The target is a bacterial DUF4376 domain-containing protein.

Target sequence: IISYEIKEKTLEELKELKLEELKAIKEEKLLFMPFKNTTFQIDTEAKINISGKVSEIMLANLNNTPLENIAWIDKDNKIITLNKEEFLEFGVGIAKYTESIIFKNDELRNKVKNATSLEELNLIAWESEK

Starting binder sequence: SEEEREKYFEEGIELIEELIELMMSFLASEEAVEELLEEFKDFLKKVEESESKEDIQELAIDFAKAINKIFEREAREERERRRRRRRRR

Modelled complex:
């Protein structure tokens, strides 16, 4: 058996694999957000639906027939009832959540680029911070 | 009473402003944000000039349609960008 024919990956090759792993995790996290004991889709189509509901709420308020409860569907198609304040909190939370995911990914990518050893690289993970 | 109606209307406008800011935060392009703001300004001007609640309902429906159009265009552009990235891979 000629063991030198089995090439170990270089640190730079392992960095590229880690960057791809981090990218896949980021992309999934940008599609779903935890909120109020469940998880909601927050992709581009969800934002269209949210904007439509916002328009409906505005119309109801202008006509003195305010909507008090808003039915929204989580990622598992369960109906979750939110009041107006919870729905606004949900929507505002999407922007903050999205920004936090983007910034954390950027920080993790920088740690990967700056790593000088395999040991250092292996400590870099999305779930390593609380 | 007239006083209660005016207070309710003012609280509704404050809510609408918060909701518009939320929608602006969902838009990626400066052009879309400017377009949303122009639609909102036009809506408010027409509401101020309005003589009846039925007119305001029509204005709100027209505004909602304009908002949906902006967001649908943004969604289409985002799907197109994702297709290009997948083809490169």
């Amino acid at each position: 058996i000629i063991s030198y024919e089995i090439k170990e990956k270089t640190l730079e090759e392992l960095k590229e694999l880690k960057l791809e792993e981090l990218k896949a995790i980021k992309e999934e996290k940008l599609l779903f957000m935890p909120f109020k004991n469940t998880t909601f889709q927050i992709d581009t189509e969800a934002k269209i639906n949210i904007s439509g509901k916002v328009s409906e709420i505005m119309l109801a308020n202008l006509n003195n027939t305010p909507l008090e409860n808003i039915a929204w569907i989580d990622k598992d198609n369960k109906i979750i009832t939110l009041n107006k304040e919870e729905f606004l909190e949900f929507g505002v939370g999407i922007a903050k959540y999205t920004e936090s995911i983007i910034f954390k990914n950027d920080e993790l990518r920088n740690k990967v680029k700056n790593a000088t050893s395999l040991e250092e690289l292996n400590l870099i993970a999305w779930e390593s911070e609380k | 009473s007239e006083e209660e109606r005016e207070k309710y209307f003012e609280e509704g406008i404050e809510l609408i402003e918060e909701l518009i800011e939320l929608m602006m935060s969902f838009l990626a392009s400066e052009e879309a944000v400017e377009e949303l703001l122009e639609e909102f300004k036009d809506f408010l001007k027409k509401v101020e000039e309005s003589e009846s609640k039925e007119d305001i309902q029509e204005l709100a429906i027209d505004f909602a349609k304009a908002i949906n159009k902006i967001f649908e265009r943004e969604a289409r552009e985002e799907r197109e960008r994702r297709r290009r990235r997948r083809r490169r891979r």

Every structure and every change in binding described here is a computational prediction, not a measurement.

The first candidate changes phenylalanine 63 to aspartate in the binder's third helix. The starting design has no reliable placement on the target, so Phe63 has no known partner. With this swap, the target is predicted to find the binder a looser partner. The placement stays uncertain, though a charge replacing an aromatic ring may disturb the binder's own packing.

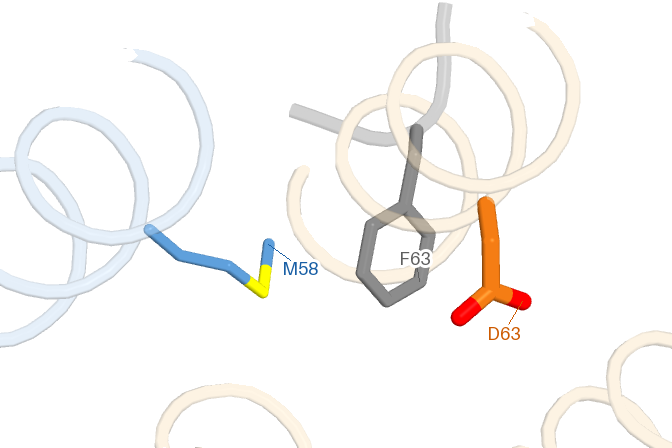
Binder phenylalanine 63 to aspartate, with the old side chain gray, the new one orange and the target's Met58 blue. Each close-up shows one of several predicted models, with close polar atoms joined by dashes; some don't hold up in repeat predictions, and the text doesn't count them.

The next swap is phenylalanine 43 to leucine, in the binder's second helix, again with no established contacts. In the model, it seems not to matter for binding. Leucine keeps the position hydrophobic, and the complex remains unresolved.

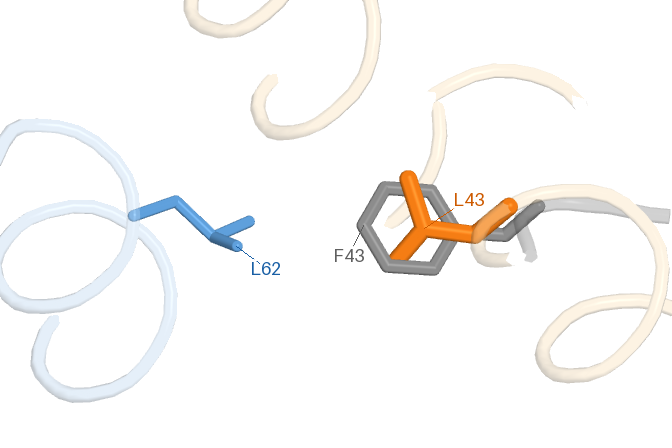
Binder phenylalanine 43 to leucine, shown with the target's Leu62.

In the binder's third helix, glutamine 57, whose partners are also unknown, changes to threonine. The takeaway is that predicted binding holds steady. A shorter polar side chain brings no clearer placement.

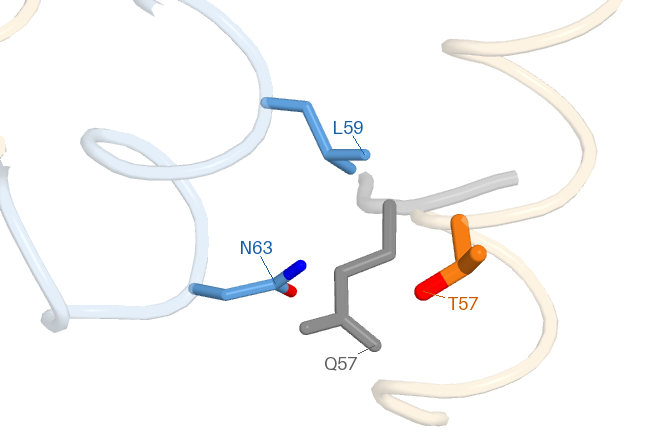
Binder glutamine 57 to threonine, shown with the target's Leu59 and Asn63.

Another candidate changes alanine 60 to arginine, at an equally uncharacterized site on that helix. In this variant, modelled recognition of the target is poorer. Arginine may be too bulky here, but there are no dependable contacts to confirm it.

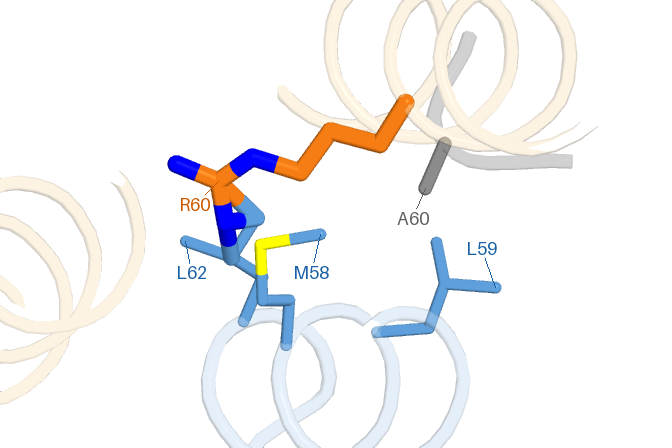
Binder alanine 60 to arginine, shown with the target's Met58, Leu59 and Leu62.

In the binder's first helix, phenylalanine 26, with no contacts yet assigned, becomes glutamine. If this swap is introduced, binding is expected to weaken. The complex is still ill defined, so the loss of a useful hydrophobic surface is only a possibility.

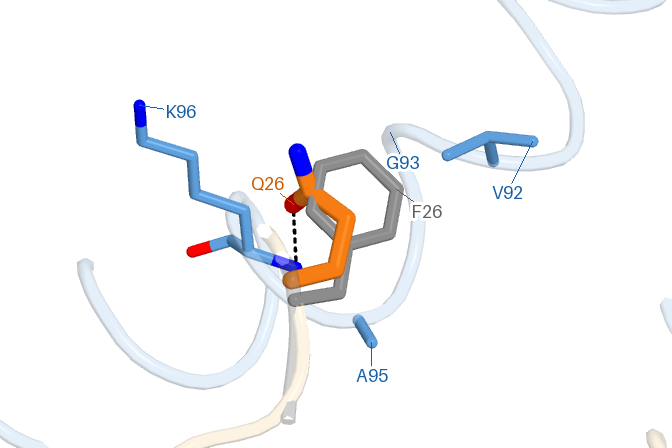
Binder phenylalanine 26 to glutamine, with the old binder overlaid on the new pose beside the target's Val92, Gly93, Ala95 and Lys96.

Changing glutamate 18 to lysine reverses a charge on the same helix, where no partner is established. Against the running best, still the starting design, its computed binding is equivalent. No definite interface emerges with either charge.

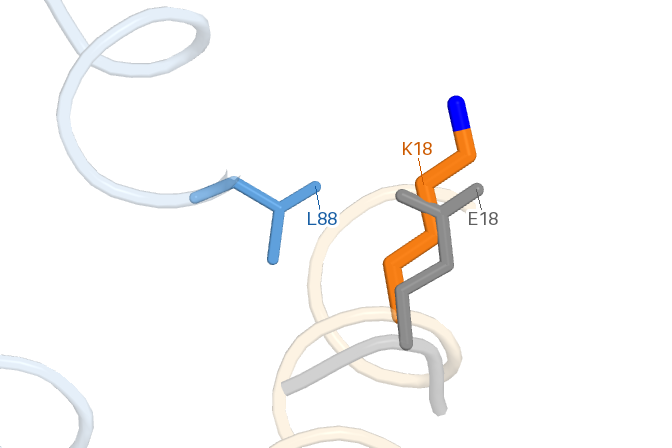
Binder glutamate 18 to lysine, shown with the target's Leu88.

At the binder's C-terminal tip, arginine 89, likewise without known contacts, becomes serine. The target is predicted to find this an unchanged partner. The placement remains doubtful, and one charge in an arginine-rich tail probably counts for little.

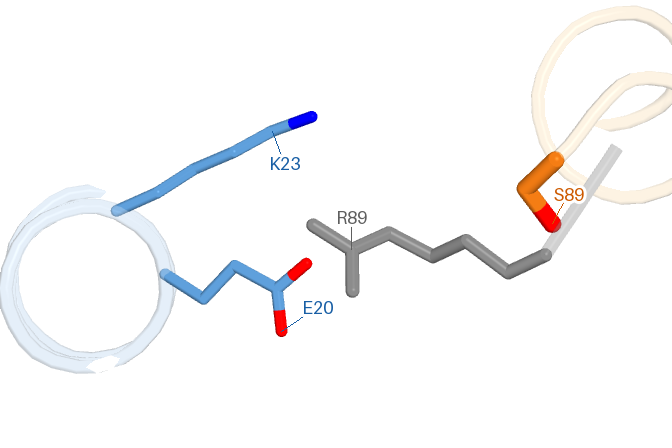
Binder arginine 89 to serine, shown with the target's Glu20 and Lys23.

The next candidate changes tyrosine 8 to asparagine, early in the binder's first helix, where the tyrosine has no identifiable partner. In the model, this seems to help binding greatly, and it becomes the running best. The binder now takes a definite position. Its Asn8 makes a backbone hydrogen bond with the target's Asn61, hydrogen-bonds to Asn64 and rests against Pro66. A compact amide, able to both donate and accept hydrogen bonds, plausibly suits this polar helix end and loop better than a large ring.

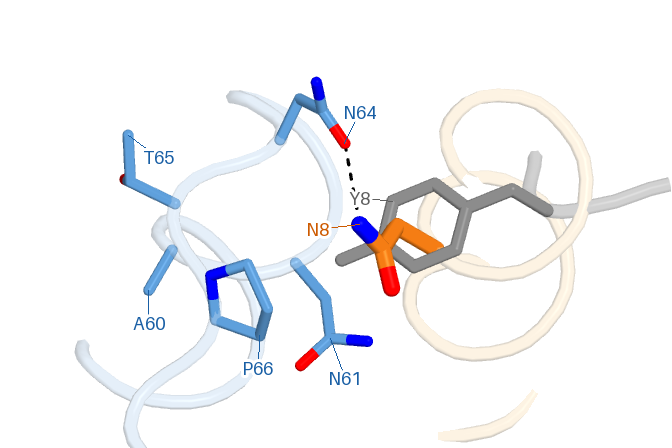
Binder tyrosine 8 to asparagine, shown with the target's Ala60, Asn61, Asn64, Thr65 and Pro66.

With Asn8 carried forward, leucine 19 changes to glutamine. This first-helix leucine lies against the target's Val54, Ser55 and Met58. The upshot is that predicted binding holds steady, and the running best keeps leucine. Glutamine retains the target's Val54 and Ser55, loses Met58 and adds a hydrogen bond to Ser55, so the polar gain may offset the lost packing.

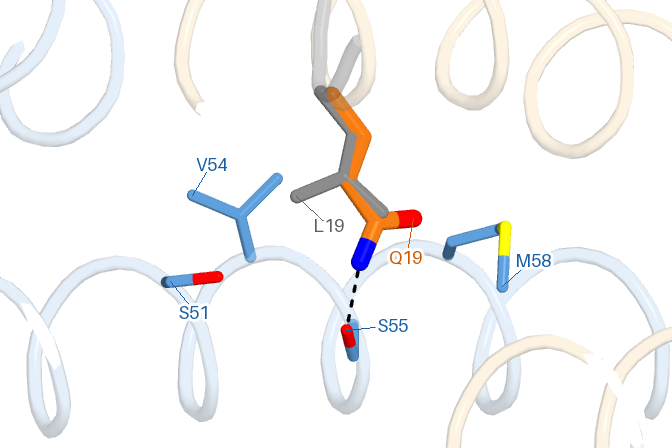
Binder leucine 19 to glutamine, shown with the target's Ser51, Val54, Ser55 and Met58.

The following swap is isoleucine 13 to serine, at a first-helix position that touches the target's Leu62. Modelled recognition in this variant is far poorer. The binder no longer settles in a reliable position. Serine is probably too small and polar to cover that leucine, and it also supports a helix less well.

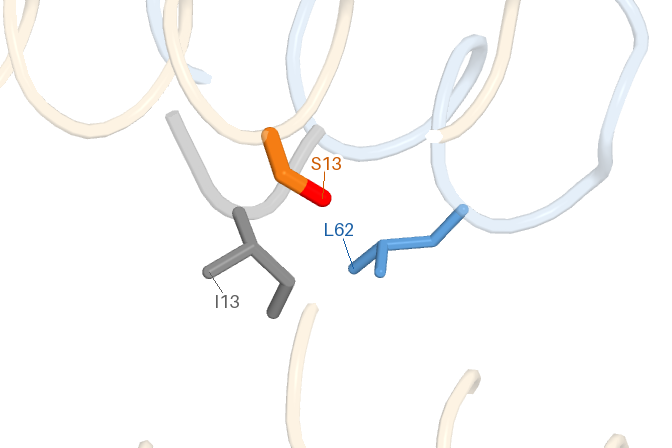
Binder isoleucine 13 to serine, shown with the target's Leu62.

One candidate combines phenylalanine 9 to methionine with glutamate 72 to valine. The binder's Phe9 leans on the target's Leu62, while its third-helix Glu72 only grazes Ile48. If both are introduced, binding is expected to weaken. Met9 finds no lasting partner, Val72 remains marginal, and the binder shifts. Its Asn8 loses the hydrogen bonds to the target's Asn61 and Asn64, while its Leu15, Leu19 and Ile20 gain the target's Lys84, Ile57 and Met58, respectively. Losing the aromatic ring could explain this, but the two swaps cannot be separated.

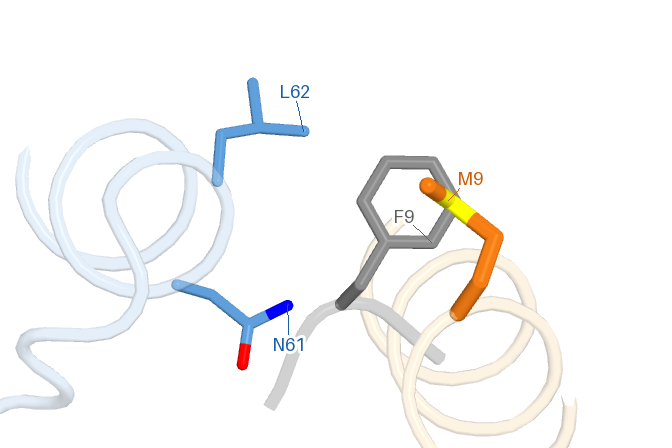
Binder phenylalanine 9 to methionine, shown with the target's Asn61 and Leu62.

Next, glutamate 11 becomes serine. From the first helix, this glutamate hydrogen-bonds to the target's Asn61 and forms a salt bridge with Lys84. Set against the running best, the variant's computed binding is much worse. No dependable pose survives, presumably because serine has neither the reach nor the charge to keep those links.

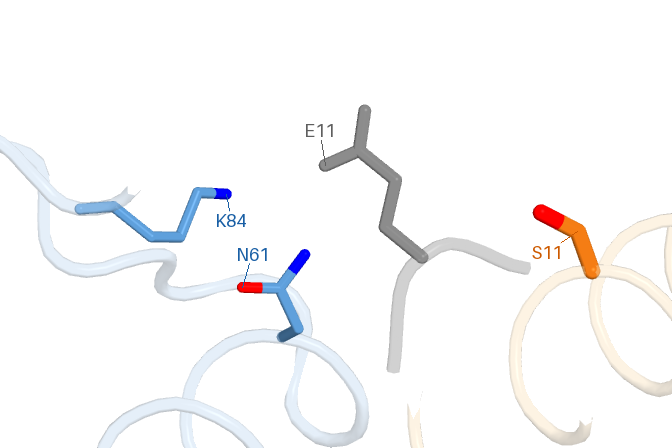
Binder glutamate 11 to serine, overlaid on the earlier pose with the target's Asn61 and Lys84.

Another candidate changes phenylalanine 26 to glutamate, where the ring now sits against the target's Lys47 and Ile94. The target is predicted to find this a looser partner. Glutamate only brushes the target's Lys47 and loses Ile94. Elsewhere, the binder's Asn68 gains a hydrogen bond to the target's Ser55, and its Arg82 a salt bridge with Glu45, without making up the difference. Together with the glutamine result, this suggests a need for nonpolar surface, despite the nearby lysine.

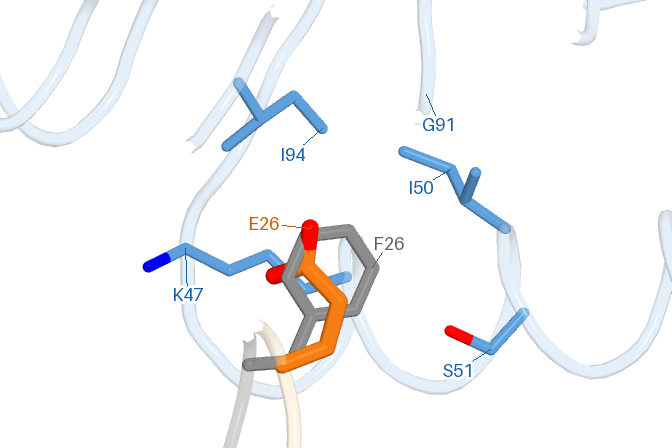
Binder phenylalanine 26 to glutamate, shown with the target's Lys47, Ile50, Ser51, Gly91 and Ile94.

Changing phenylalanine 9 to glutamine, this time as a single swap, replaces the ring that meets the target's Leu62. In the model, it seems to hurt binding severely. The binder's placement becomes uncertain. As with Ile13 one helical turn away, covering the target's leucine appears to require a substantial hydrophobic side chain.

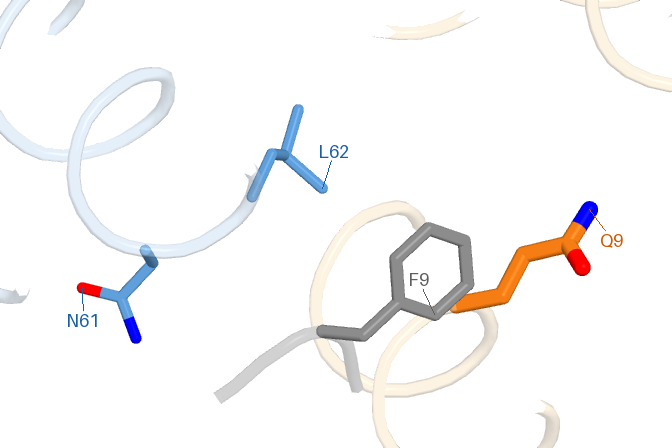
Binder phenylalanine 9 to glutamine, overlaid on the earlier pose with the target's Asn61 and Leu62.

The next swap is leucine 22 to isoleucine, at a first-helix position contacting the target's Val54, Gly91 and Val92. The takeaway is that predicted binding improves, and Ile22 joins Asn8 in the running best. Isoleucine keeps the target's Gly91 and Val92 but gives up Val54, so its own contacts do not explain the gain. Its different branching may let the helix seat more comfortably.

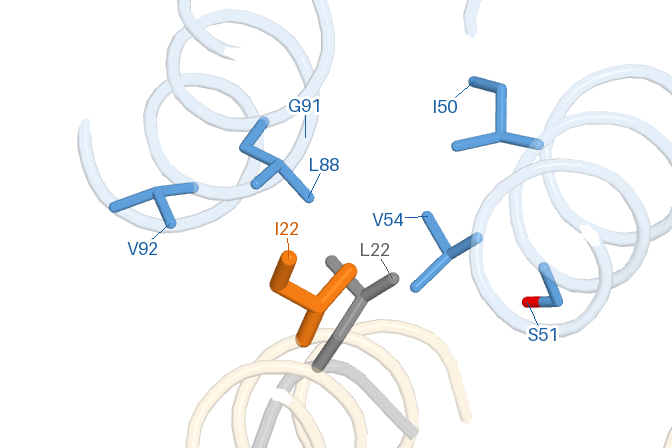
Binder leucine 22 to isoleucine, shown with the target's Ile50, Ser51, Val54, Leu88, Gly91 and Val92.

On this background, phenylalanine 26 changes to tryptophan. The phenylalanine currently touches the target's Lys47, Ile50 and Ile94. In this variant, modelled recognition is much poorer. Tryptophan meets the target's Ile50, Gly91 and Ile94 and hydrogen-bonds to the Gly91 backbone, but loses Lys47. The binder's Leu19, Met23 and Gln57 gain contacts, while its Glu11 loses the hydrogen bond to the target's Asn61 and its Ile13 leaves Leu62. With these neighbors, the larger ring seems to fit at the expense of anchors farther along the helix.

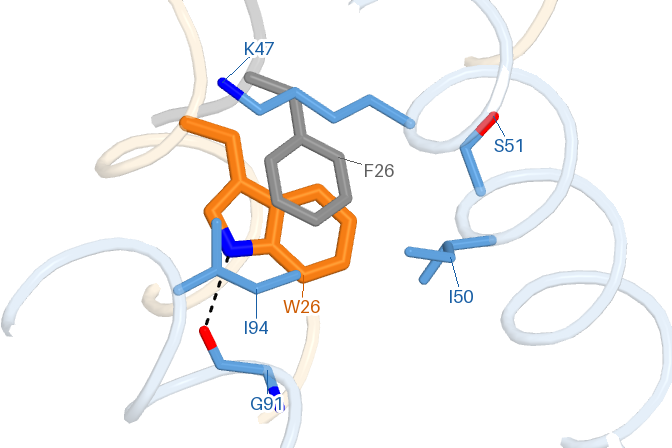
Binder phenylalanine 26 to tryptophan, shown with the target's Lys47, Ile50, Ser51, Gly91 and Ile94.

A further candidate pairs asparagine 8 to tyrosine with arginine 89 to aspartate. The binder's Asn8 engages the target's Asn61, Asn64 and Pro66, whereas its Arg89 has no stable partner. If these swaps are introduced, binding is expected to weaken sharply. Tyr8 touches only the target's Asn64, and Asp89 just skims Lys23. The binder moves, gaining some packing on the target's Leu62 and Leu88, but its Arg5, Phe9 and Glu11 all lose contacts. The earlier single swap at position 8 makes tyrosine the likelier cause, although aspartate may contribute.

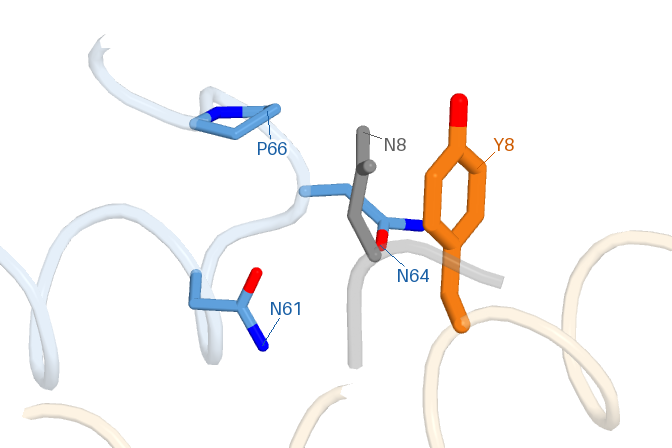
Binder asparagine 8 to tyrosine, shown with the target's Asn61, Asn64 and Pro66.

Another pairing joins leucine 19 to glutamine with phenylalanine 26 to tryptophan. In the running best, Leu19 rests on the target's Val54 and Met58, and Phe26 on Lys47, Ile50 and Ile94. By comparison, the variant's computed binding is far better, and both swaps are carried forward. Gln19 touches only the target's Val54. Trp26 spreads across the target's Lys47, Ile50, Ser51, Gly91 and Ile94, hydrogen-bonding to the Gly91 backbone and making a backbone hydrogen bond with Lys47. The binder's Met23, Phe71 and Glu72 gain the target's Val54, Lys47 and Ile48, respectively, while its Ile22 leaves Gly91.

Glutamine alone is neutral in an earlier background and tryptophan alone is strongly unfavorable, so the benefit appears to belong to the combination. Flexible glutamine may let the helix accommodate the larger ring while keeping its Glu11 and Ile13 anchors.

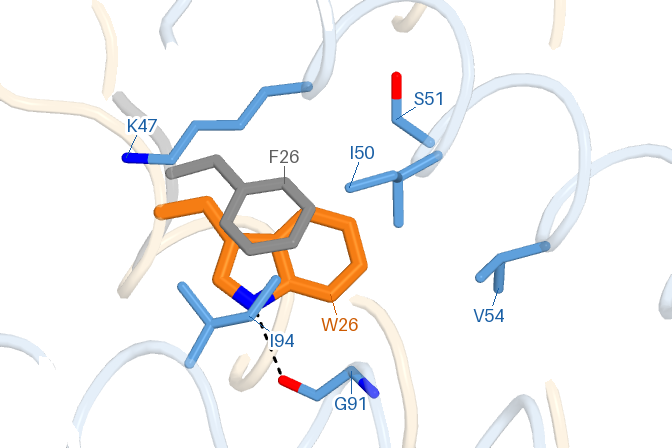
Binder phenylalanine 26 to tryptophan in the double swap, shown with the target's Lys47, Ile50, Ser51, Val54, Gly91 and Ile94.

In the binder's third helix, glutamate 78, which lies against the target's Thr44, changes to arginine. The target is predicted to find this a far looser partner. The model can no longer place the binder reliably. One lost contact hardly explains so much, though another positive charge in this arginine-rich stretch may destabilize the helix.

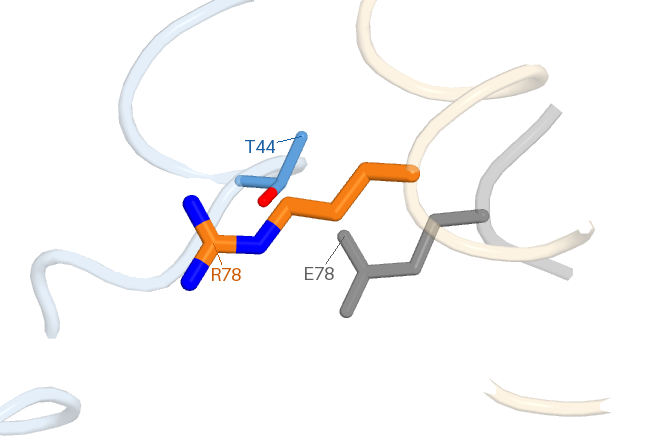
Binder glutamate 78 to arginine, shown with the target's Thr44.

The best design overall therefore carries tyrosine 8 to asparagine, leucine 19 to glutamine, leucine 22 to isoleucine and phenylalanine 26 to tryptophan. It has a well-defined modelled interface and is predicted to bind far better than the starting design.

Final binder sequence: SEEEREKNFEEGIELIEEQIEIMMSWLASEEAVEELLEEFKDFLKKVEESESKEDIQELAIDFAKAINKIFEREAREERERRRRRRRRR

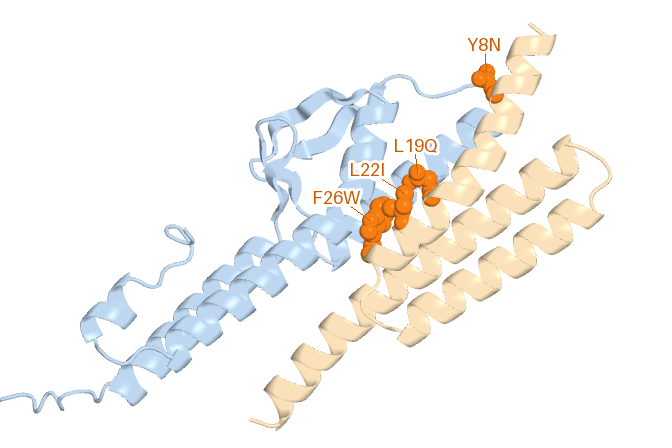
The whole final complex, with the target pale blue, the binder pale orange and the side chains that differ from the start as orange spheres.

For this target, the predictions favor a first helix anchored at both ends. Near its start, they favor a compact amide at binder position 8 for the target's Asn61, Asn64 and Pro66, glutamate at 11 reaching Asn61, and large hydrophobic residues at 9 and 13 covering Leu62. Farther along, they favor isoleucine at 22 against the target's Val92 and an aromatic ring at 26 between Lys47, Ile50 and Ile94. Tryptophan serves best there, but only in the design that also has glutamine at 19.

The third helix supplies the rest of the modelled interface, though its preferences are less explored. The binder's Gln57 hydrogen-bonds to the target's Leu62 backbone and Asn63, and its Ile61 meets Leu59. Its Phe71, Glu72 and Ala75 gather around the target's Ile48, its Glu78 touches Thr44, and its Arg79 pairs with Glu45.

The predictions disfavor tyrosine at binder position 8, serine at 11, polar replacements at 9, 13 or 26, tryptophan at 26 alongside leucine at 19, and arginine at 78. With less structural support, they also disfavor arginine at 60 and aspartate at 63. Above all, they favor keeping the anchors around the target's Asn61 and Leu62, since new contacts elsewhere repeatedly fail to compensate for losing them.